# Substitutions in a nanobody against a bacterial nucleotidyl transferase domain protein

The target was a bacterial protein containing a polymerase nucleotidyl transferase domain, and the sequence used may represent just one domain of it.

Target sequence: MNQSVAAKKELSSLTSSEREAVQEFARVLRERFGRMVREIILFGSRARGQGDRESDIDILIVMTNLSWEIKRTISELAAVENMKHGVLISTVRYNSATWENPVIKASPFGTAVREQGIWL

Starting nanobody (VHH): EVQLLESGGGEVQPGGSLRLSCAASGFTVSSSLMSWYRQAPGKQREWVSVITAGGTTYYAESVKGRFTISRDNAKNTLYLQMSSLRAEDTAVYYCAKIEFRRLGGFFPPIDYWGQGTLVTVKP

Backbone model:
């Protein structure tokens, strides 16, 4: 809803190929996993409007369930986008219980992502 | 040990067809991320197609609708069916097994490659 509009507006630090790859990746994750996907968040230098084309595009994926098979599938889907678009998507994955844990929320990583991330 | 052996290349007229094969040993094709790449003379290697462990296929825009990636699990072999060939498809074609090294992602992947098979489409 409003996250989709905000993500488009805030993705100006990405090339058009990078925007296509990131938007397609988010769509494919939701198609494959449905409501198991809680959040997909661009973070790191690209979310801050920085970095160059050699910097990774860092994406956090928060899932209700995070088995080995799900982790592998997410990695394969990111690899396909990288091959198709010539980009450098890198993923971090948390289950929702871990992401909402108060210690993680207060951590430098948890704070930075929530303050600077772009929801996809 | 991982080994990939491409075959099936040759000369063909424009509009013709070829099927490339990649015989694999040391791993199971059906449980791997398998890809075809090509390299035309004087150009960088470019991605052509990929098949995931789950069997989903993807293609570069330049070959979509003309090329089909597939596999035969009993033979542990990857295929590329090429049709409606054009002069710009002339290249050495490589089979690749894509491996992940990073926890939770890939980057950069460790690829195993074959020696390649030459496809020449006459002008």
């Amino acid at each position: 809803m409003n996250q989709s509009v905000a993500a488009k507006k805030e993705l100006s630090s990405l090339t058009s190929s990078e925007r296509e790859a990131v938007q397609e990746f988010a769509r494919v994750l939701r198609e494959r996993f449905g409501r198991m996907v809680r959040e997909i968040i661009l973070f790191g230098s690209r979310a801050r409007g920085q970095g160059d084309r050699e910097s990774d595009i860092d994406i956090l994926i928060v899932m209700t369930n995070l088995s080995w098979e799900i982790k592998r599938t997410i990695s394969e889907l990111a690899a396909v986008e990288n091959m198709k678009h010539g980009v450098l998507i890198s993923t971090v994955r948390y289950n929702s219980a871990t992401w909402e844990n108060p210690v993680i929320k207060a951590s430098p990583f948890g704070t930075a992502v929530r303050e600077q991330g772009i929801w996809l | 040990e991982v080994q990939l052996l491409e075959s099936g290349g040759g000369e063909v007229q424009p509009g013709g067809s070829l099927r490339l094969s990649c015989a694999a040993s040391g791993f199971t094709v059906s449980s791997s991320l398998m890809s075809w790449y090509r390299q035309a003379p004087g150009k960088q290697r470019e991605w052509v197609s990929v098949i995931t462990a789950g069997g989903t296929t993807y293609y570069a825009e330049s070959v979509k609708g003309r090329f089909t990636i597939s596999r035969d699990n009993a033979k542990n072999t990857l295929y590329l069916q090429m049709s409606s060939l054009r002069a710009e498809d002339t290249a050495v074609y490589y089979c690749a097994k894509i491996e992940f090294r990073r926890l939770g992602g890939f980057f950069p992947p460790i690829d195993y490659w074959g020696q390649g098979t030459l496809v020449t489409v006459k002008p």

The site lay mainly along a target helix, where A79, V80 and M83 offered a nonpolar surface between the charged E76 and K84. All structures were computed, and every statement about binding rests on a prediction of the interface, with nothing measured. Numbering is sequential along each chain and follows no antibody scheme.

At the start, the binder's framework residue W47 lay against target M83 and K84, while V50 in CDR2 and I98 in CDR3 also met M83. Binder Y58 touched target V80, binder F100 covered S75, E76 and A79, and binder R102 formed a salt bridge with D56 in a target loop.

## Y58K

Predicted affinity fell with Y58K in CDR2. The tyrosine had rested on target V80, whereas the lysine candidate could not be placed reliably. A flexible, charged side chain was probably a poor replacement for a ring against valine. The starting sequence remained the working design.

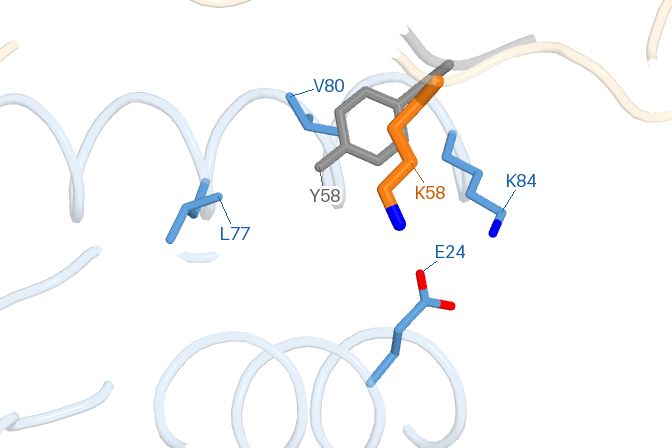
Y58K near target L77, V80 and K84, with the old side chain in gray, the new one in orange and target residues in blue. Here and below, any dashes link polar atoms that lie close in one sampled model; some don't hold up in repeat predictions, and the text doesn't count them.

## A53S and Y58F

The calculation favored A53S with Y58F, and this CDR2 pair entered the working design. Binder A53 had only grazed target R72 and E76, but serine hydrogen-bonded to E76, with backbone bonding as well. A hydroxyl suits a carboxylate partner. Binder F58 kept the V80 contact without the tyrosine hydroxyl. The new bonding was a plausible source of the gain, but the substitutions came together and the pose shifted, so neither could be credited alone.

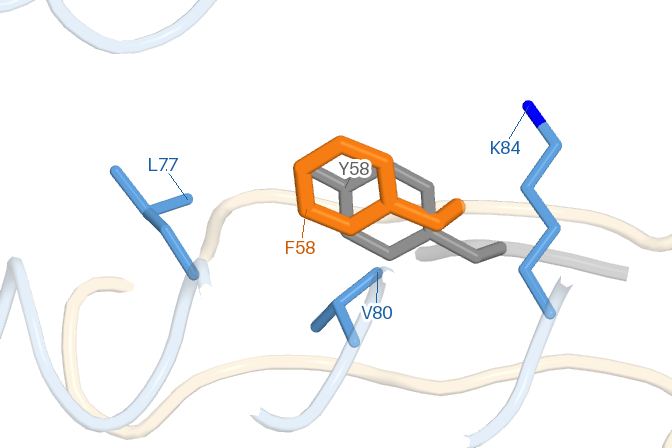
Y58F with target L77, V80 and K84.

## L33V

L33V in CDR1 was predicted to be deleterious and was dropped. Leucine had reached target M83, and with valine no dependable complex emerged. The shorter, beta-branched side chain may have been unable to span the same distance, despite being nonpolar too.

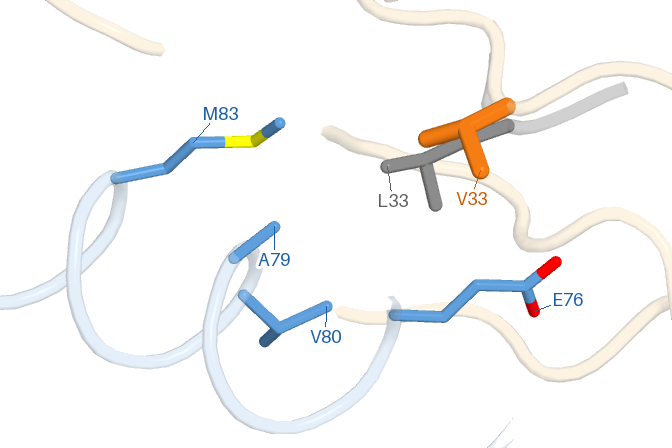
L33V with target E76, A79, V80 and M83.

## G105A

G105A in CDR3 left predicted affinity about the same. Neither glycine nor alanine held a consistent contact with the target, so the added methyl group apparently had little to act on. The working design kept glycine.

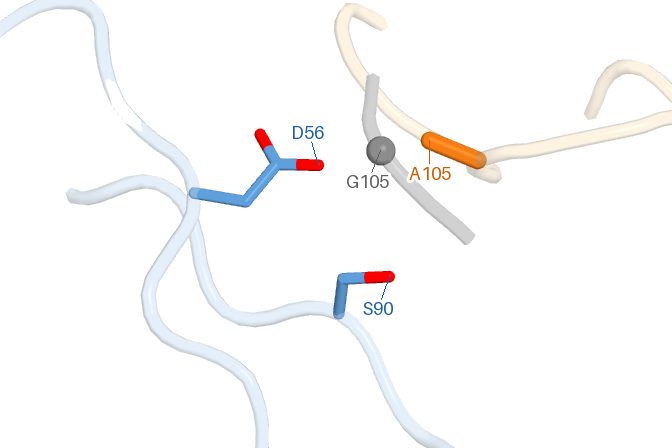
G105A with target D56 and S90.

## Y59F and G104Y

Together, Y59F in CDR2 and G104Y in CDR3 were predicted to be neutral. Neither position engaged the target steadily before or after, even with a large ring added at 104. Both substitutions were set aside.

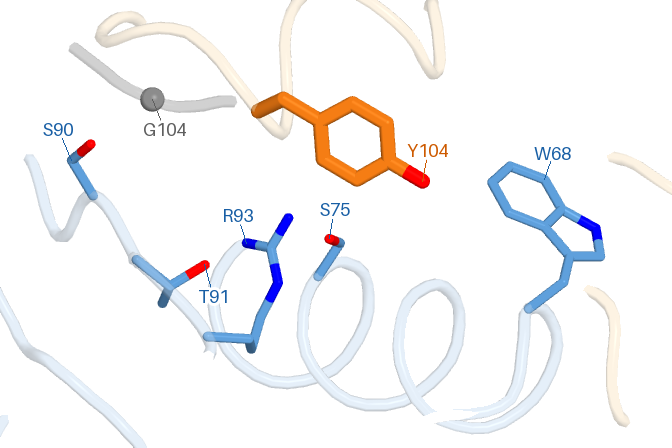
G104Y with target W68, S75, S90, T91 and R93.

## F100L

With F100L in CDR3, predicted affinity rose, and the candidate became the working design. Phenylalanine had lain against target S75, E76 and A79, while leucine met R72, S75 and E76. This stretch of helix is largely polar, and a smaller, branched side chain may have fitted the carbon portions of its residues better than a rigid ring did.

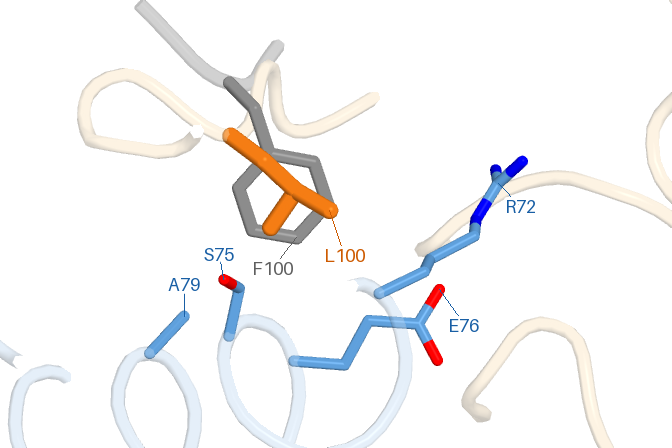
F100L with target R72, S75, E76 and A79.

## V50M

V50M in CDR2 was strongly disfavored by the calculation. Valine had sat against target V80 and M83, and the methionine candidate had no trustworthy binding geometry. Since both residues are nonpolar, the likely difficulty was shape, with a longer chain crowding a closely fitted spot. Valine stayed.

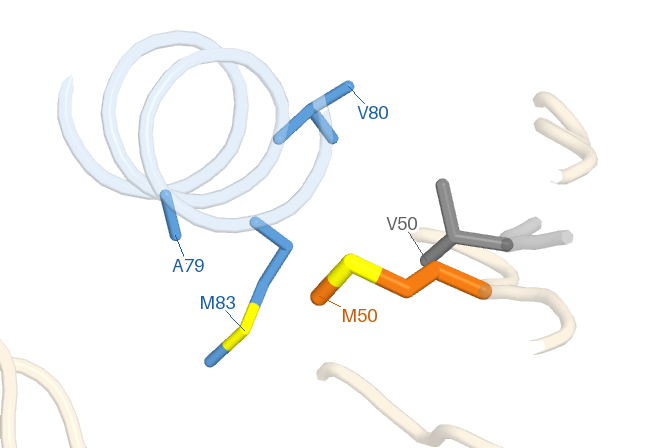
V50M with target A79, V80 and M83.

## V50L and L100T

Combining V50L with L100T made predicted affinity fall sharply, and neither was kept. In the working design, binder V50 met target V80 and M83, and binder L100 met R72, S75 and E76. The candidate gave no reliable pose to compare. Leucine may have crowded position 50, as proposed for methionine, but the shorter, more polar threonine at 100 could also have been responsible.

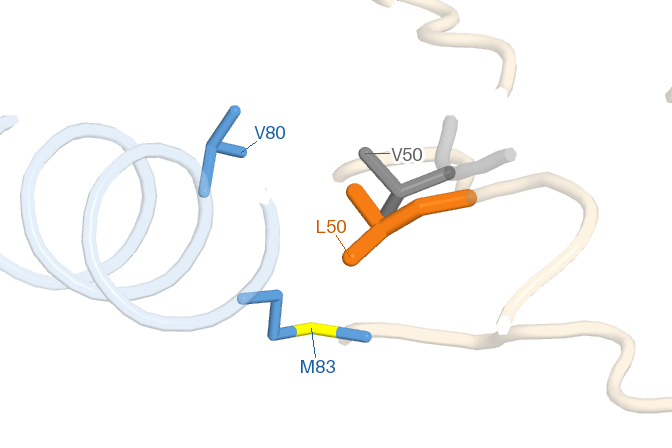
V50L with target V80 and M83.

## S53T

The calculation was essentially indifferent to S53T. Threonine preserved serine's hydrogen bonding to target E76, including the backbone interaction, and added some packing against that residue. The shared hydroxyl appeared to matter more than the extra methyl group. The working design retained serine.

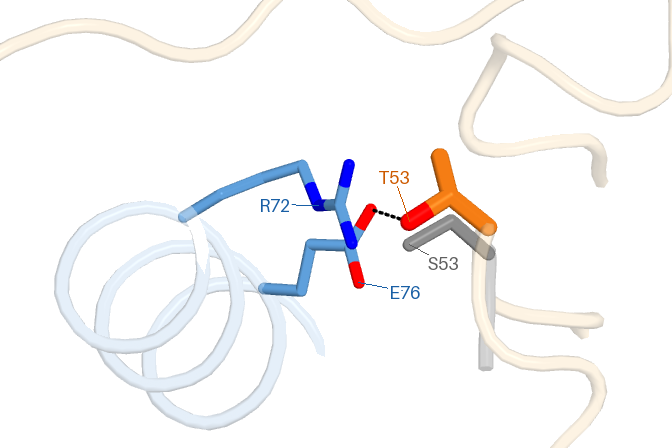
S53T with target R72 and E76.

## F58R and R102Y

The candidate carrying F58R and R102Y was predicted to be strongly deleterious and was discarded. By this stage, binder F58 lay against target L77 and V80, while binder R102 no longer held its initial salt bridge or any other lasting contact. The altered nanobody could not be positioned with confidence. Trading a ring for a positive charge at 58 was the likelier cause, given the Y58K result, although the pair did not isolate it.

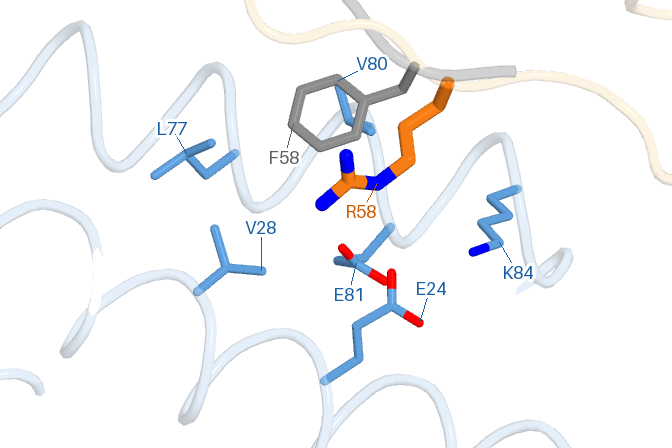
F58R with target V28, L77, V80, E81 and K84.

## G54F

G54F in CDR2 was predicted to be beneficial and was carried forward. Glycine had scarcely reached target E76, whereas phenylalanine spread across R32, T73, E76 and L77. The ring probably covered previously unused surface, formed by the leucine and the carbon portions of its polar neighbors. Elsewhere, binder F58 gained a contact with target V28, and binder T52 lost its contact with E76.

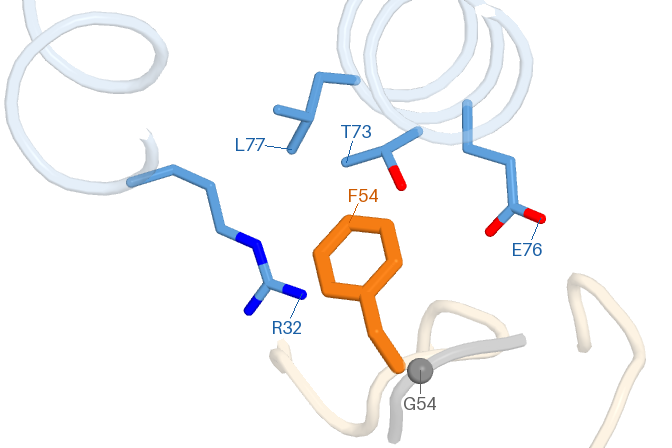
G54F with target R32, T73, E76 and L77.

## G105N

Predicted affinity held roughly level with G105N, which was not adopted. Glycine now skimmed target S75, T91 and R93, and asparagine only brushed L88. Binder F58 lost its contact with target V28 at no evident cost. As with alanine, position 105 seemed to contribute little.

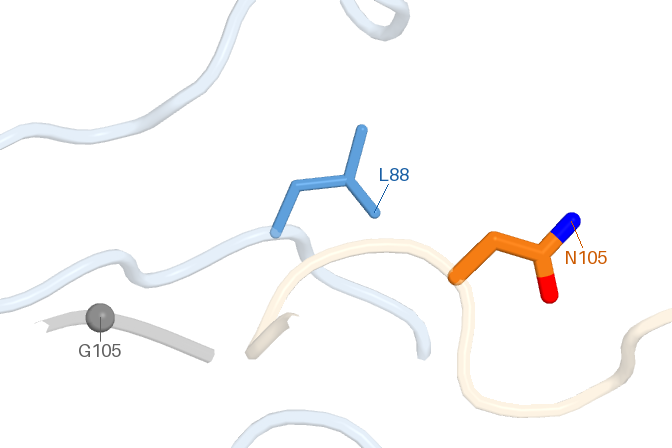
G105N near target L88, with the old binder superimposed on the new pose.

## R102T

R102T in CDR3 came out neutral in the calculation, so arginine stayed. Neither side chain had a persistent target partner, and the contact between binder F58 and target V28 again disappeared. The result suggested that the working design did not depend on a positive charge at 102.

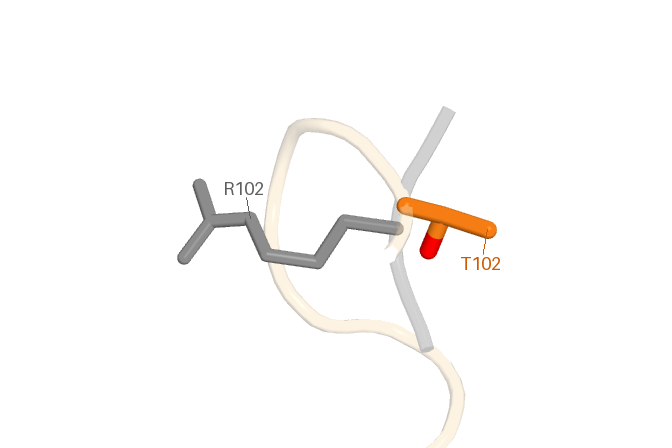
R102T, with no target residue near enough to be drawn.

## F106W

Enlarging a CDR3 ring through F106W made no appreciable difference to predicted affinity. Phenylalanine had made glancing contact with target N82 and I89, and tryptophan was similarly marginal at L88. Binder F58 also parted from target V28. The extra aromatic area apparently found no snug surface, and the substitution was left out.

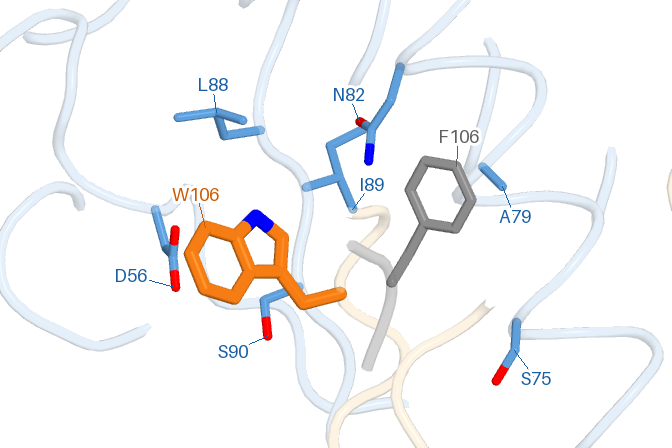
F106W with target residues including N82, L88 and I89.

## L103D and D111F

Predicted affinity rose when L103D and D111F were made together in CDR3, and both joined the working design. Binder L103 had lightly touched target W68, S75 and R93, and aspartate stayed just at the edge of T91 and R93. Position 111 had no stable target contact in either form. Binder L33 lost its packing against target M83, as did F58 against V28.

These contacts did not explain the gain. Aspartate might have been attracted to the positive R93, but no salt bridge appeared, and neither substitution was tested alone.

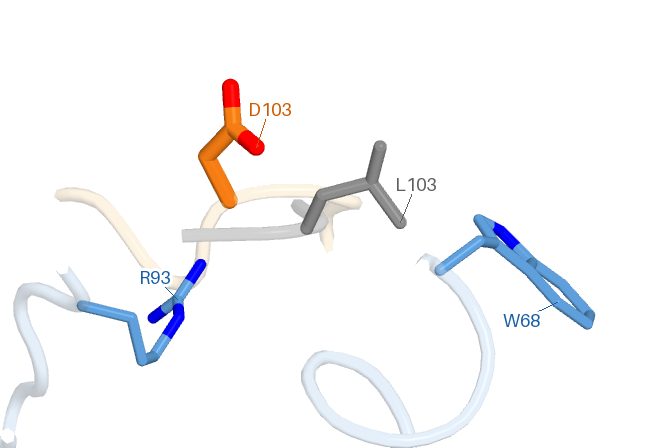
L103D with target W68 and R93.

## The resulting design

The best design carried A53S, G54F, Y58F, F100L, L103D and D111F. The calculation favored it over the start by a wide margin, and its interface was predicted with confidence.

Final sequence: EVQLLESGGGEVQPGGSLRLSCAASGFTVSSSLMSWYRQAPGKQREWVSVITSFGTTFYAESVKGRFTISRDNAKNTLYLQMSSLRAEDTAVYYCAKIELRRDGGFFPPIFYWGQGTLVTVKP

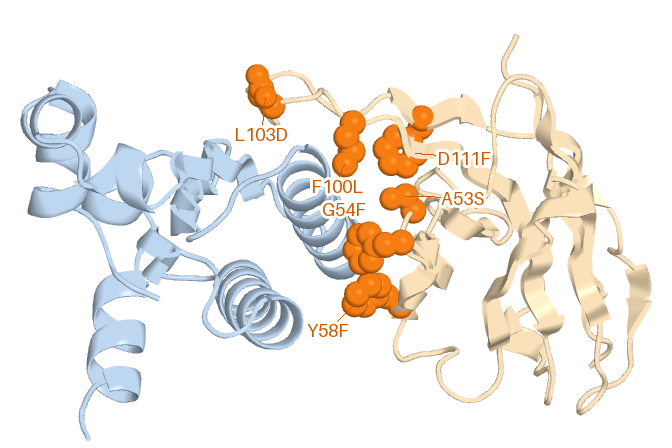
The whole final complex, with the target in pale blue, the binder in pale orange and side chains that differ from the start as orange spheres.

## What the predictions favored against this target

The modelled interface rested on nonpolar packing around target M83, supplied by binder Y37, W47, V50 and I98, with V50 also meeting V80. Of these, only position 50 was varied, and compact valine was preferred. Nearby, the predictions favored aromatic rings at binder 58, over target L77 and V80, and at binder 54, across R32, T73, E76 and L77.

At the more polar end of the site, the favored designs offered target E76 a small hydroxyl side chain at binder 53, with serine and threonine faring alike. Leucine was preferred to valine at binder 33 and to phenylalanine at 100. In the final model both leucines lay against E76, with L100 also meeting S75 and A79, while binder S31 made a backbone hydrogen bond to target R72.

The predictions argued against lengthening binder residue 50, shortening 33 or placing a positive charge at 58, although some of that evidence came from paired substitutions. Binder K64 remained close to the like-charged target K84, a possible liability that went untested. Individual changes at the loosely engaged positions 102, 105 and 106 brought no predicted benefit. Overall, the calculation favored closely fitted nonpolar side chains along the target helix, together with a hydrogen-bond partner for E76.